Designing an antibody Fv against an ascorbate-specific PTS system EIIA component

The site on this target, an ascorbate-specific PTS system EIIA component, poses a problem of mixed chemistry. Its helices present lysines, with charged tips on flexible hydrocarbon stems, while nearby loops offer glycine, phenylalanine, asparagine and histidine. A binder has to accommodate charged, polar and nonpolar groups side by side. All the complexes here are computed models, and the outcomes are predicted from them rather than measured.

Target sequence: MSSLNTILPREQIQVIEKMDSWQDAAKLAGQPLLKKGFITKNYIQSVIQSVNDYGPYMVIADYFALLHARPGEGVNHQSISLLVIKEPVDMLGKPVKIFMVLAAEDNQSHLDSLQKIMAIFMEPQNYQLILNGSKEEIITLFSERGIE

Starting Fv, heavy chain (HC) and light chain (LC): VH: QVQLTESGPGLVAPSQSLSITCTVSGFSLTDYGVHWVRQPPGKGLEWLVVIWWDDDKYYNSALKSRLSISKDNSKSQVFLKMNSLQTDDTAMYYCAREAFFDYWGQGTTLTVSS VL: DIELTQSPATLSVTPGDSVSLSCRASQSIDSILHWYQQKSHESPRLLIKYAKSLESGIPSRFSGSGSGTDFTLSINSVETEDFGMYFCQQSSLDSFTFGGGTKLEIK

The predicted pose of the binder on its target:
Amino acid sequence: MSSLNTILPREQIQVIEKMDSWQDAAKLAGQPLLKKGFITKNYIQSVIQSVNDYGPYMVIADYFALLHARPGEGVNHQSISLLVIKEPVDMLGKPVKIFMVLAAEDNQSHLDSLQKIMAIFMEPQNYQLILNGSKEEIITLFSERGIE
Amino acid sequence: QVQLTESGPGLVAPSQSLSITCTVSGFSLTDYGVHWVRQPPGKGLEWLVVIWWDDDKYYNSALKSRLSISKDNSKSQVFLKMNSLQTDDTAMYYCAREAFFDYWGQGTTLTVSS
Amino acid sequence: DIELTQSPATLSVTPGDSVSLSCRASQSIDSILHWYQQKSHESPRLLIKYAKSLESGIPSRFSGSGSGTDFTLSINSVETEDFGMYFCQQSSLDSFTFGGGTKLEIK
């Protein structure tokens, strides 16, 4: 059993003040994974295209978009990144501050990672810290969600 | 067809600076990171530096004080400078792309000798 | 600093032999390890990415395994074209460290 900081290390967490568009937010959220080679450019383009085709269905809670495409396509390694933007970004009529990219090699890995991440977000105090906290506070939160 | 081609001075005196260029084709520097890797004669590979599409740069920590990297997206060129050359900087210098180096240039030889 | 230690330094074999090359990381790098072949007077060539994913165009006699700190490149039934240097490389952080290499040579 590994801590969440193994799958969401500090270099895959970004906190910024403002972003002009959700498409730019999606691209920025994916950059740490692209630089590590965990995903291809096509993965982020598939996310953006799916939202363009089907609407903002990736907004799964207030201010929270879970950006994902088909497991295996454009995914070289199971990975997660987090971008928090202090000013809400409009995503086709929905305000979003939390852009999490989830890349899975297969359906089983996808489900396992999602369960771990959602456990953090189901606690209201954790959710508020992610929305409003500093980068270091957010990193500490994911570091403390360990093996237990 | 993805291609990377290195060019440089070949021979440089000790204490001088190296300037070498990687010219790329078949892809855009606005989409991919480019690395420099060197190989002394008969020895292994040593990663030096990367420049990413957004100008973010990561350096081999042992060499950081002597290295600089830049690029010109419109010319499809990446530039490496290395200061204070010594004879043990004699090597083949390669450029390569991505995090898992899927394409490499043919390399350019640098000899540091008086 | 992540160090990669490759062993053995040299491996002498006869064509047709099957071999395994080792790469050990000084700390866990998950599966974020890549393998390269370099023949005499050539640039390195990517063989395997992410410990076990065979690169397109690479013969299936090459395979990779491992995770964490211990990684293996296997060549089933070595062919004469396989002699040369083999390097491992990690990209798990903001560095891209190579191992020292293993020379595969004809016995």
């Amino acid at each position: 059993m590994s801590s969440l900081n193994t799958i969401l290390p500090r270099e895959q967490i970004q906190v910024i003040e403002k972003m002009d568009s959700w498409q730019d937010a999606a691209k920025l959220a994916g950059q740490p994974l692209l630089k590590k080679g965990f995903i291809t450019k096509n993965y982020i383009q598939s996310v953006i295209q799916s939202v363009n085709d089907y609407g903002p269905y990736m907004v799964i809670a207030d201010y929270f978009a879970l950006l994902h495409a088909r497991p295996g396509e454009g995914v070289n390694h199971q990975s997660i990144s987090l971008l928090v933007i202090k000013e809400p970004v409009d995503m086709l009529g929905k305000p979003v501050k939390i852009f999490m990219v989830l890349a899975a090699e297969d359906n089983q890995s996808h489900l396992d990672s999602l369960q771990k991440i959602m456990a953090i977000f189901m606690e209201p105090q954790n959710y508020q810290l992610i929305l409003n906290g500093s980068k270091e506070e957010i990193i500490t939160l994911f570091s403390e969600r360990g093996i237990e | 067809q993805v291609q990377l081609t290195e060019s440089g001075p070949g021979l440089v005196a000790p204490s001088q600076s190296l300037s070498i260029t990687c010219t790329v084709s078949g892809f855009s520097l606005t989409d991919y990171g480019v690395h420099w890797v060197r190989q002394p004669p008969g020895k292994g590979l040593e990663w030096l530096v990367v420049i990413w599409w957004d100008d973010d740069k990561y350096y081999n920590s042992a060499l950081k004080s002597r290295l600089s990297i830049s690029k010109d997206n419109s010319k499809s060129q990446v530039f490496l400078k290395m200061n204070s050359l010594q004879t043990d900087d004699t090597a083949m210098y390669y450029c390569a792309r991505e995090a898992f180096f899927d394409y490499w240039g043919q390399g350019t030889t640098l000899t540091v000798s008086s | 600093d992540i160090e990669l230690t490759q062993s053995p330094a040299t491996l002498s074999v006869t064509p047709g032999d099957s071999v395994s090359l080792s790469c050990r990381a000084s700390q866990s790098i998950d599966s974020i390890l890549h393998w390269y072949q370099q023949k005499s007077h050539e640039s390195p060539r990517l063989l395997i990415k992410y410990a076990k994913s065979l690169e397109s165009g690479i013969p299936s006699r090459f395979s990779g395994s491992g995770s964490g700190t211990d990684f293996t490149l296997s060549i089933n039934s070595v062919e004469t074209e396989d002699f040369g240097m083999y390097f491992c490389q990690q990209s798990s952080l903001d560095s891209f460290t190579f191992g020292g290499g293993t020379k595969l040579e004809i016995k």

Numbering is sequential along each chain, and binder residues carry an HC or LC label. At the start, target Lys35 lies against HC Trp52 and Trp53 and forms salt bridges with HC Asp54 and Asp56. HC Asp31 pairs with target Lys41, HC Ala99 and Phe100 meet target Lys36 and Gly37, and LC Ile32 and Tyr50 rest against target Phe38.

1. If HC W52V is engineered into the starting design, the target is predicted to find it a far looser partner. The tryptophan, in CDR-H2, lies against target Lys35, and a short, branched valine probably cannot cover the lysine as the ring does. The candidate has no reliable pose, so its contacts are unknown. The starting design remains the running best.

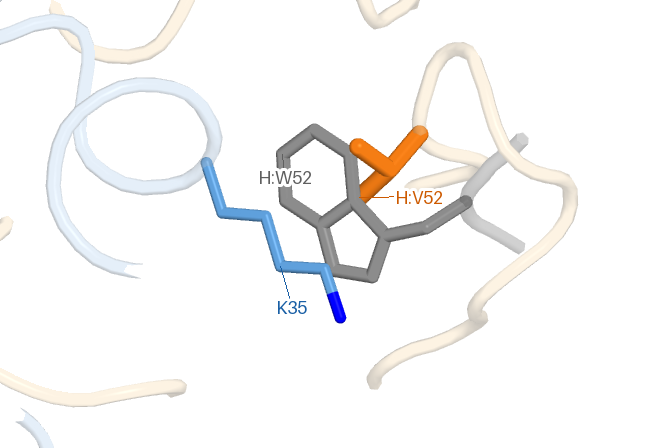
HC W52V beside target Lys35, with the old side chain in gray, the new one in orange and the target in blue. Only one of the repeated predictions is pictured each time, with dashes for its possible hydrogen bonds; the description keeps to bonds found in a majority of the models.

2. The LC Y50W mutation decreases the binder's predicted affinity. This CDR-L2 tyrosine hydrogen-bonds to the backbone of target Lys36 and Gly37 and sits against target Phe38, Asn76 and His77. The larger indole may fit poorly among them, although the modelled complex is too uncertain to show this. The mutation is dropped.

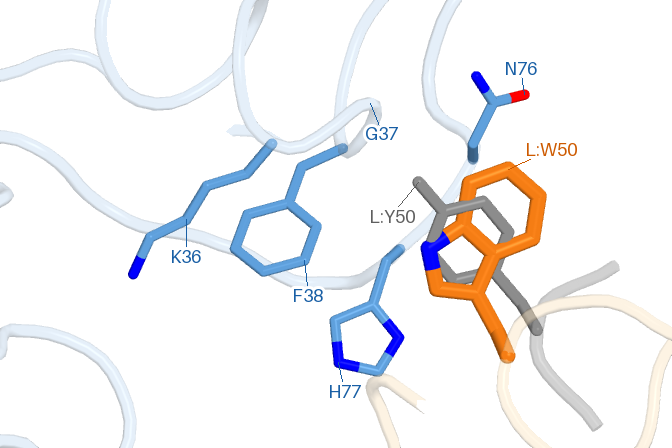
LC Y50W among target Lys36, Gly37, Phe38, Asn76 and His77.

3. The binder bearing HC W52D is predicted to underperform the running best by a wide margin. An acid beside target Lys35 looks attractive on paper, but HC Asp54 and Asp56 already pair with that lysine. With no dependable pose, we can only infer that more charge is a poor exchange for the ring's surface.

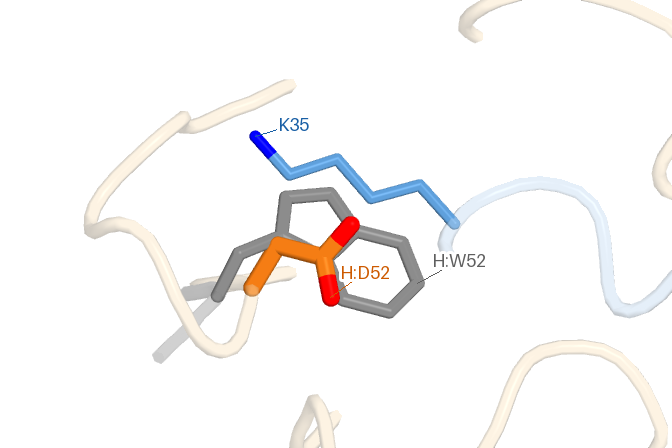
HC W52D near target Lys35, with the variant laid onto the earlier design's pose.

4. The computed outcome for HC F100Y, set against the running best, is a wash. Either ring at this CDR-H3 position rests against target Gly37, and the new hydroxyl adds a hydrogen bond to target Asn76. That bond may only repay the cost of taking the polar groups out of water. Phenylalanine stays.

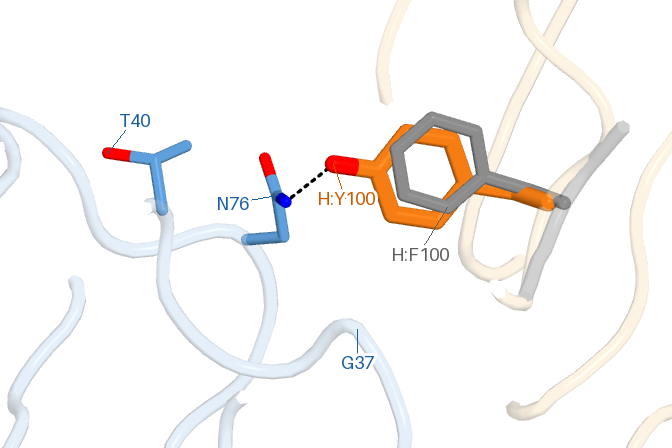
HC F100Y with target Gly37, Thr40 and Asn76.

5. All told, the LC S31F variant is expected to bind much more weakly. The CDR-L1 serine only grazes target His77, and the candidate cannot be placed on the target with confidence. So light a contact does not explain so large a loss, though a bulky ring could crowd the interface or disturb its own loop.

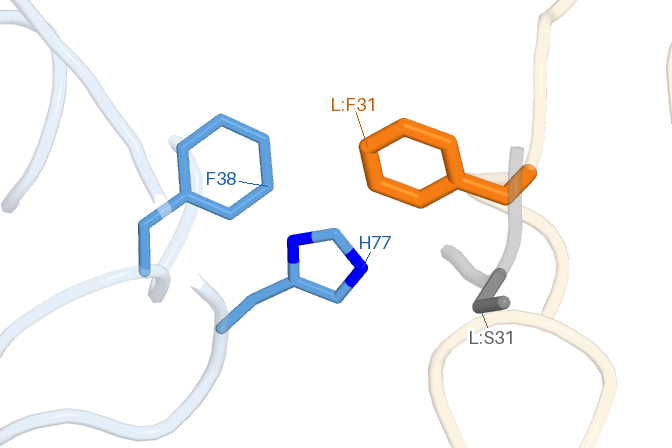
LC S31F near target Phe38 and His77.

6. The calculations indicate that HC W52E strongly disfavors complex formation. Glutamate reaches farther than aspartate, but it likewise lacks the flat face that tryptophan offers target Lys35, and again no trustworthy pose emerges. Extra reach apparently does not make an acid suitable here, and the starting design still stands.

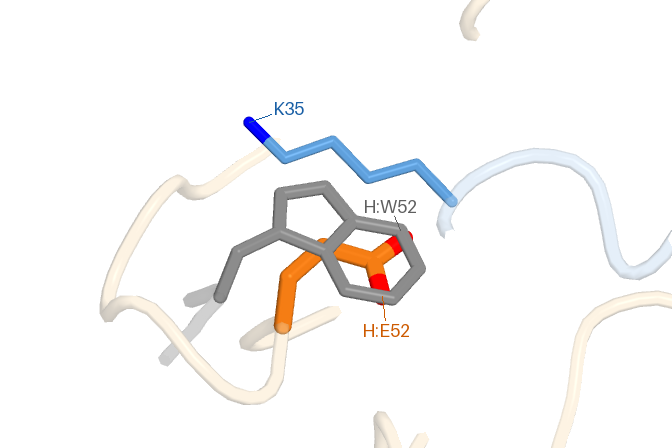
HC W52E beside target Lys35.

7. With LC Y50F built in, the target is predicted to find this binder a tighter partner. Removing the hydroxyl gives up the hydrogen bonds to the backbone of target Lys36 and Gly37, yet the ring stays against target Phe38, Asn76 and His77 and now meets Gly37 too. Nearby, LC Asp30 gains a hydrogen bond to target His77. The plain ring may settle more comfortably with no hydroxyl to accommodate. This candidate becomes the running best.

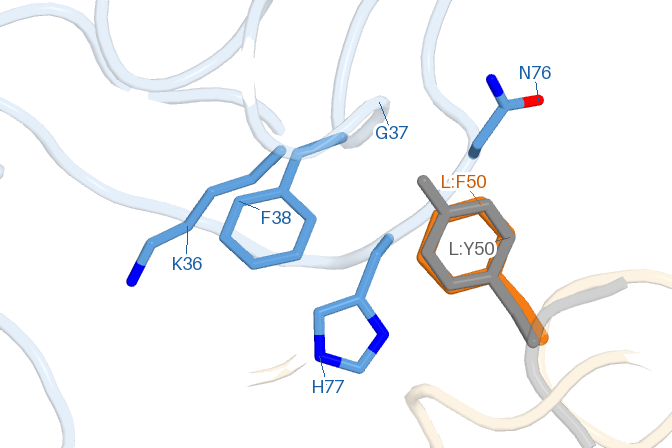
LC Y50F among target Lys36, Gly37, Phe38, Asn76 and His77.

8. Within the new running best, LC D30E leaves predicted affinity essentially unaltered. Both acids hydrogen-bond from CDR-L1 to target His77. The extra methylene seems to be tolerated without adding anything useful, so aspartate is retained.

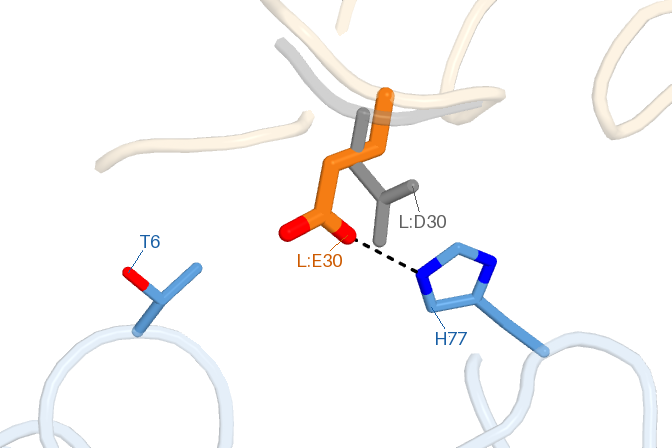
LC D30E with target Thr6 and His77.

9. The binder bearing HC D31T performs much like the running best in the models. The CDR-H1 aspartate lies against target Lys41 and forms a salt bridge with it. With threonine these give way to a backbone hydrogen bond to the same lysine, while LC Asp30 gains packing against target His77. Either the salt bridge is worth little or the new contacts offset its loss. The mutation is not kept.

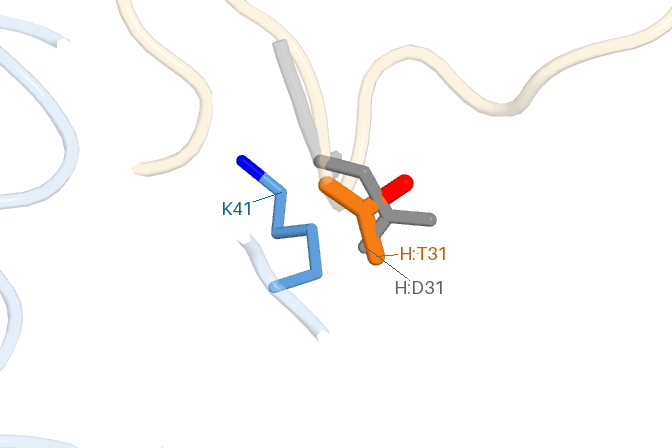
HC D31T beside target Lys41.

10. For HC W52Y, the predicted outcome relative to the running best is a gain. Tyrosine lies against target Lys35 as tryptophan does, preserving an aromatic face, which generally suits both the stem and the positive charge of a lysine. The contacts do not reveal why the smaller ring fares better. The mutation joins LC Y50F in the running best.

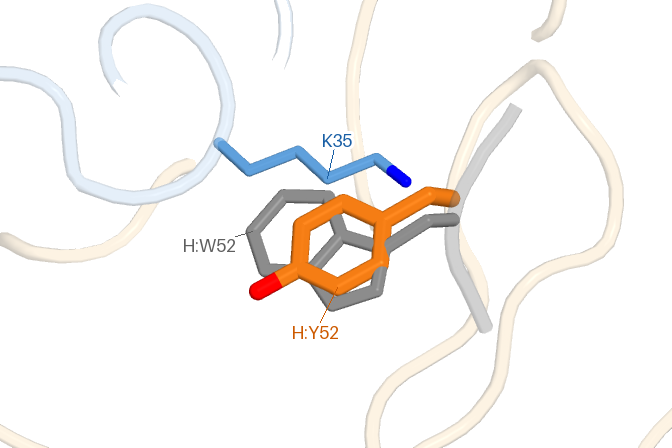
HC W52Y beside target Lys35.

11. Overall, the LC L93I variant is expected to bind about as well as the running best. The CDR-L3 leucine merely brushes target Glu11, and isoleucine makes no consistent contact with the target. There is probably little at stake in reshaping so peripheral a side chain, and leucine stays.

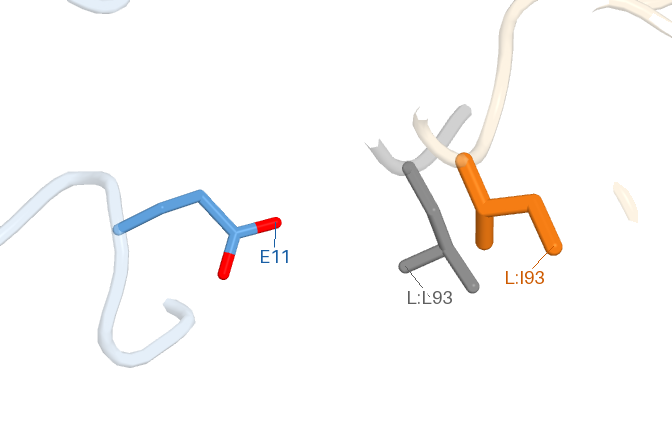
LC L93I near target Glu11.

12. By calculation, LC S92D is roughly neutral toward complex formation. In the running best, this CDR-L3 serine has only glancing contact with target Glu11 and Lys36. Aspartate brings a negative charge close to that glutamate without an evident penalty, perhaps because water screens the repulsion at the rim of the interface. Serine is retained.

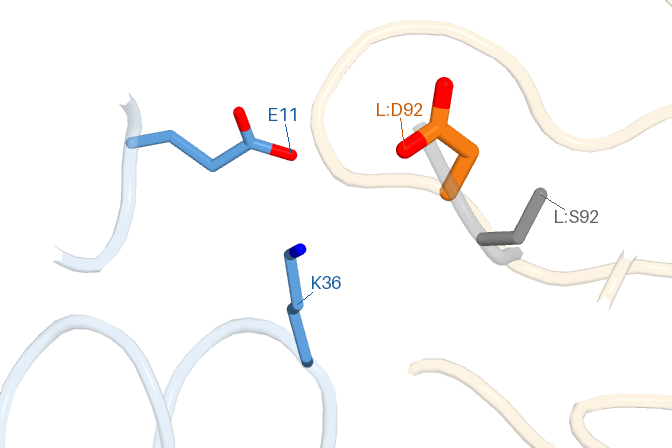
LC S92D with target Glu11 and Lys36.

13. If LC F50D is introduced, the target is predicted to find the binder a much looser partner. Aspartate still touches target Asn76 and His77, but it loses the ring's contact with target Gly37 and Phe38 and sits near the like charge of target Glu105. Lost nonpolar surface and repulsion probably both contribute.

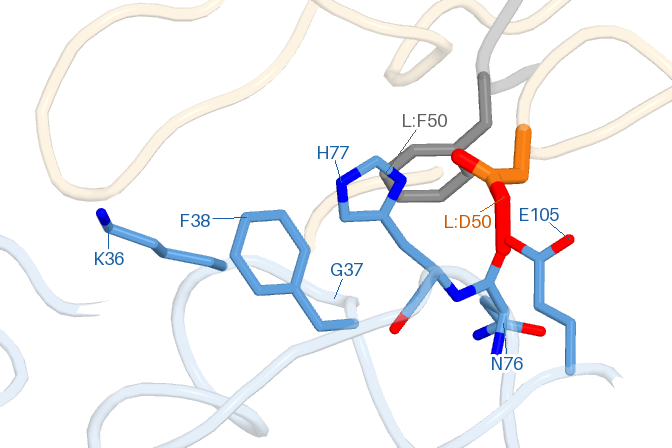
LC F50D among target Lys36, Gly37, Phe38, Asn76, His77 and Glu105.

14. The HC D54N mutation lowers the computed affinity. Asparagine is nearly the same shape as aspartate but uncharged, and this CDR-H2 position trades its salt bridge with target Lys35 for a hydrogen bond to target Gln31. HC Asp56 gains packing against the lysine, yet the candidate still falls short, which suggests that the charge itself matters.

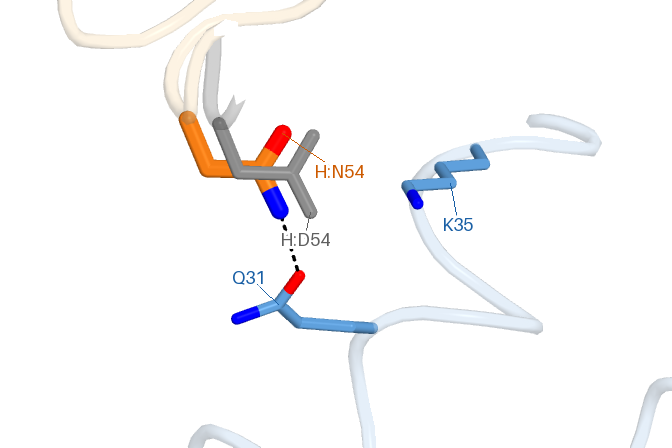
HC D54N with target Gln31 and Lys35.

15. The binder bearing HC Y52Q falls far behind the running best in the predictions. Glutamine still lies against target Lys35, so the contacts alone do not account for the drop. Taken with valine and the acids, the result suggests that this position needs a broad, rigid aromatic face, which a flexible amide cannot imitate.

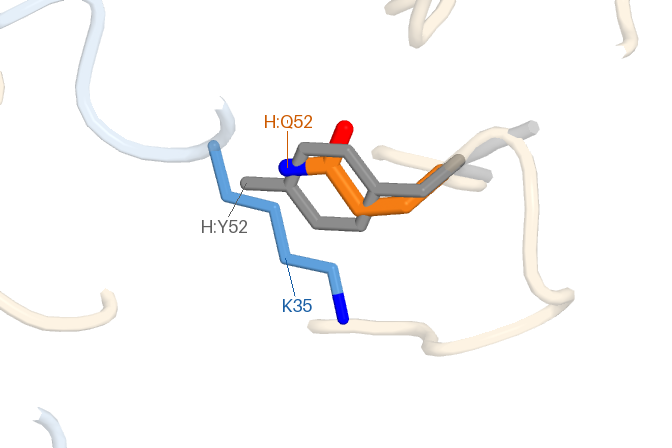
HC Y52Q beside target Lys35.

16. Compared with the running best, the modelled outcome for HC D54L is a loss. The salt bridge with target Lys35 disappears, and leucine only skims target Gln31. A polar and a nonpolar replacement both fare worse here, making the missing carboxylate the likely common cause.

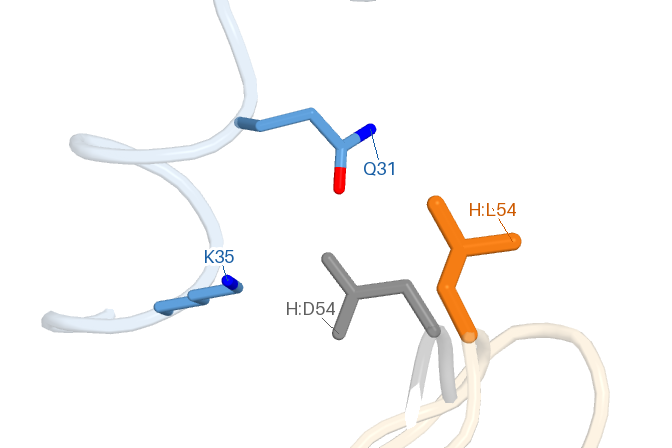
HC D54L with target Gln31 and Lys35.

17. On balance, the HC A99Y variant is predicted to bind more weakly. Both residues contact target Lys36 from CDR-H3, and HC Tyr52 even gains a hydrogen bond to the backbone of target Lys35. These contacts leave the loss unexplained, though a large ring may be awkward to fit where a methyl group suffices. Alanine stays.

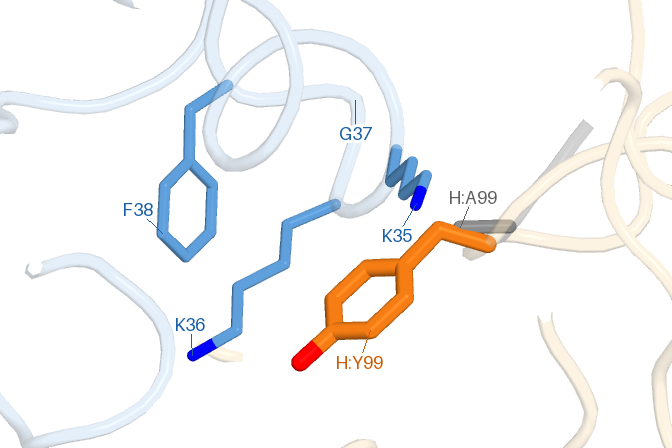
HC A99Y with target Lys35, Lys36, Gly37 and Phe38.

The best design overall is candidate 10, which carries LC Y50F and HC W52Y. It is predicted to bind far better than the starting design, and its interface is modelled with confidence.

Final sequence: VH: QVQLTESGPGLVAPSQSLSITCTVSGFSLTDYGVHWVRQPPGKGLEWLVVIYWDDDKYYNSALKSRLSISKDNSKSQVFLKMNSLQTDDTAMYYCAREAFFDYWGQGTTLTVSS VL: DIELTQSPATLSVTPGDSVSLSCRASQSIDSILHWYQQKSHESPRLLIKFAKSLESGIPSRFSGSGSGTDFTLSINSVETEDFGMYFCQQSSLDSFTFGGGTKLEIK

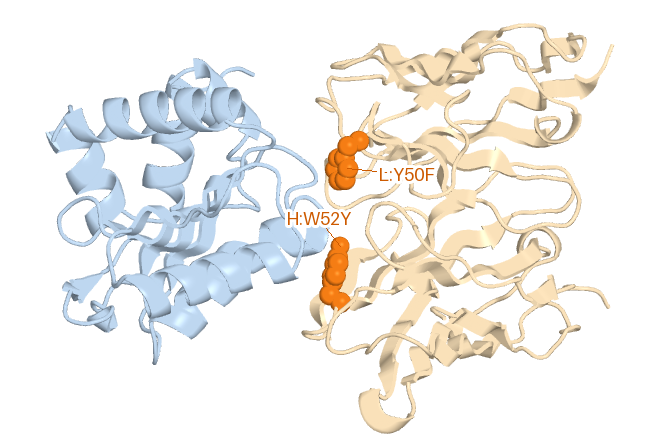
The final complex, with the target in pale blue, the binder in pale orange and the side chains of HC Tyr52 and LC Phe50 as orange spheres.

The predictions favor a binder that surrounds target Lys35 with both aromatic surface and negative charge, each in its own place. HC position 52 wants a ring, tyrosine ahead of tryptophan, whereas valine, glutamine and the acids are very costly. HC position 54 does best with its aspartate. HC Asp56 and HC Trp53, which also meets target Gln31 and Leu34, complete this arrangement in the model, although neither is tested by mutation.

Against target Gly37, Phe38, Asn76 and His77, the predictions favor a plain phenyl ring at LC position 50 over tyrosine, tryptophan or aspartate, with LC Asp30 and Ile32 making supporting contacts. HC positions 31 and 100 and LC positions 30, 92 and 93 tolerate the substitutions tried but gain nothing, so an added hydrogen bond is no guarantee of improvement. The changes to avoid, by these predictions, are a bulky aromatic at LC position 31 or HC position 99, loss of the charge at HC position 54, and above all loss of the ring at HC position 52 or LC position 50.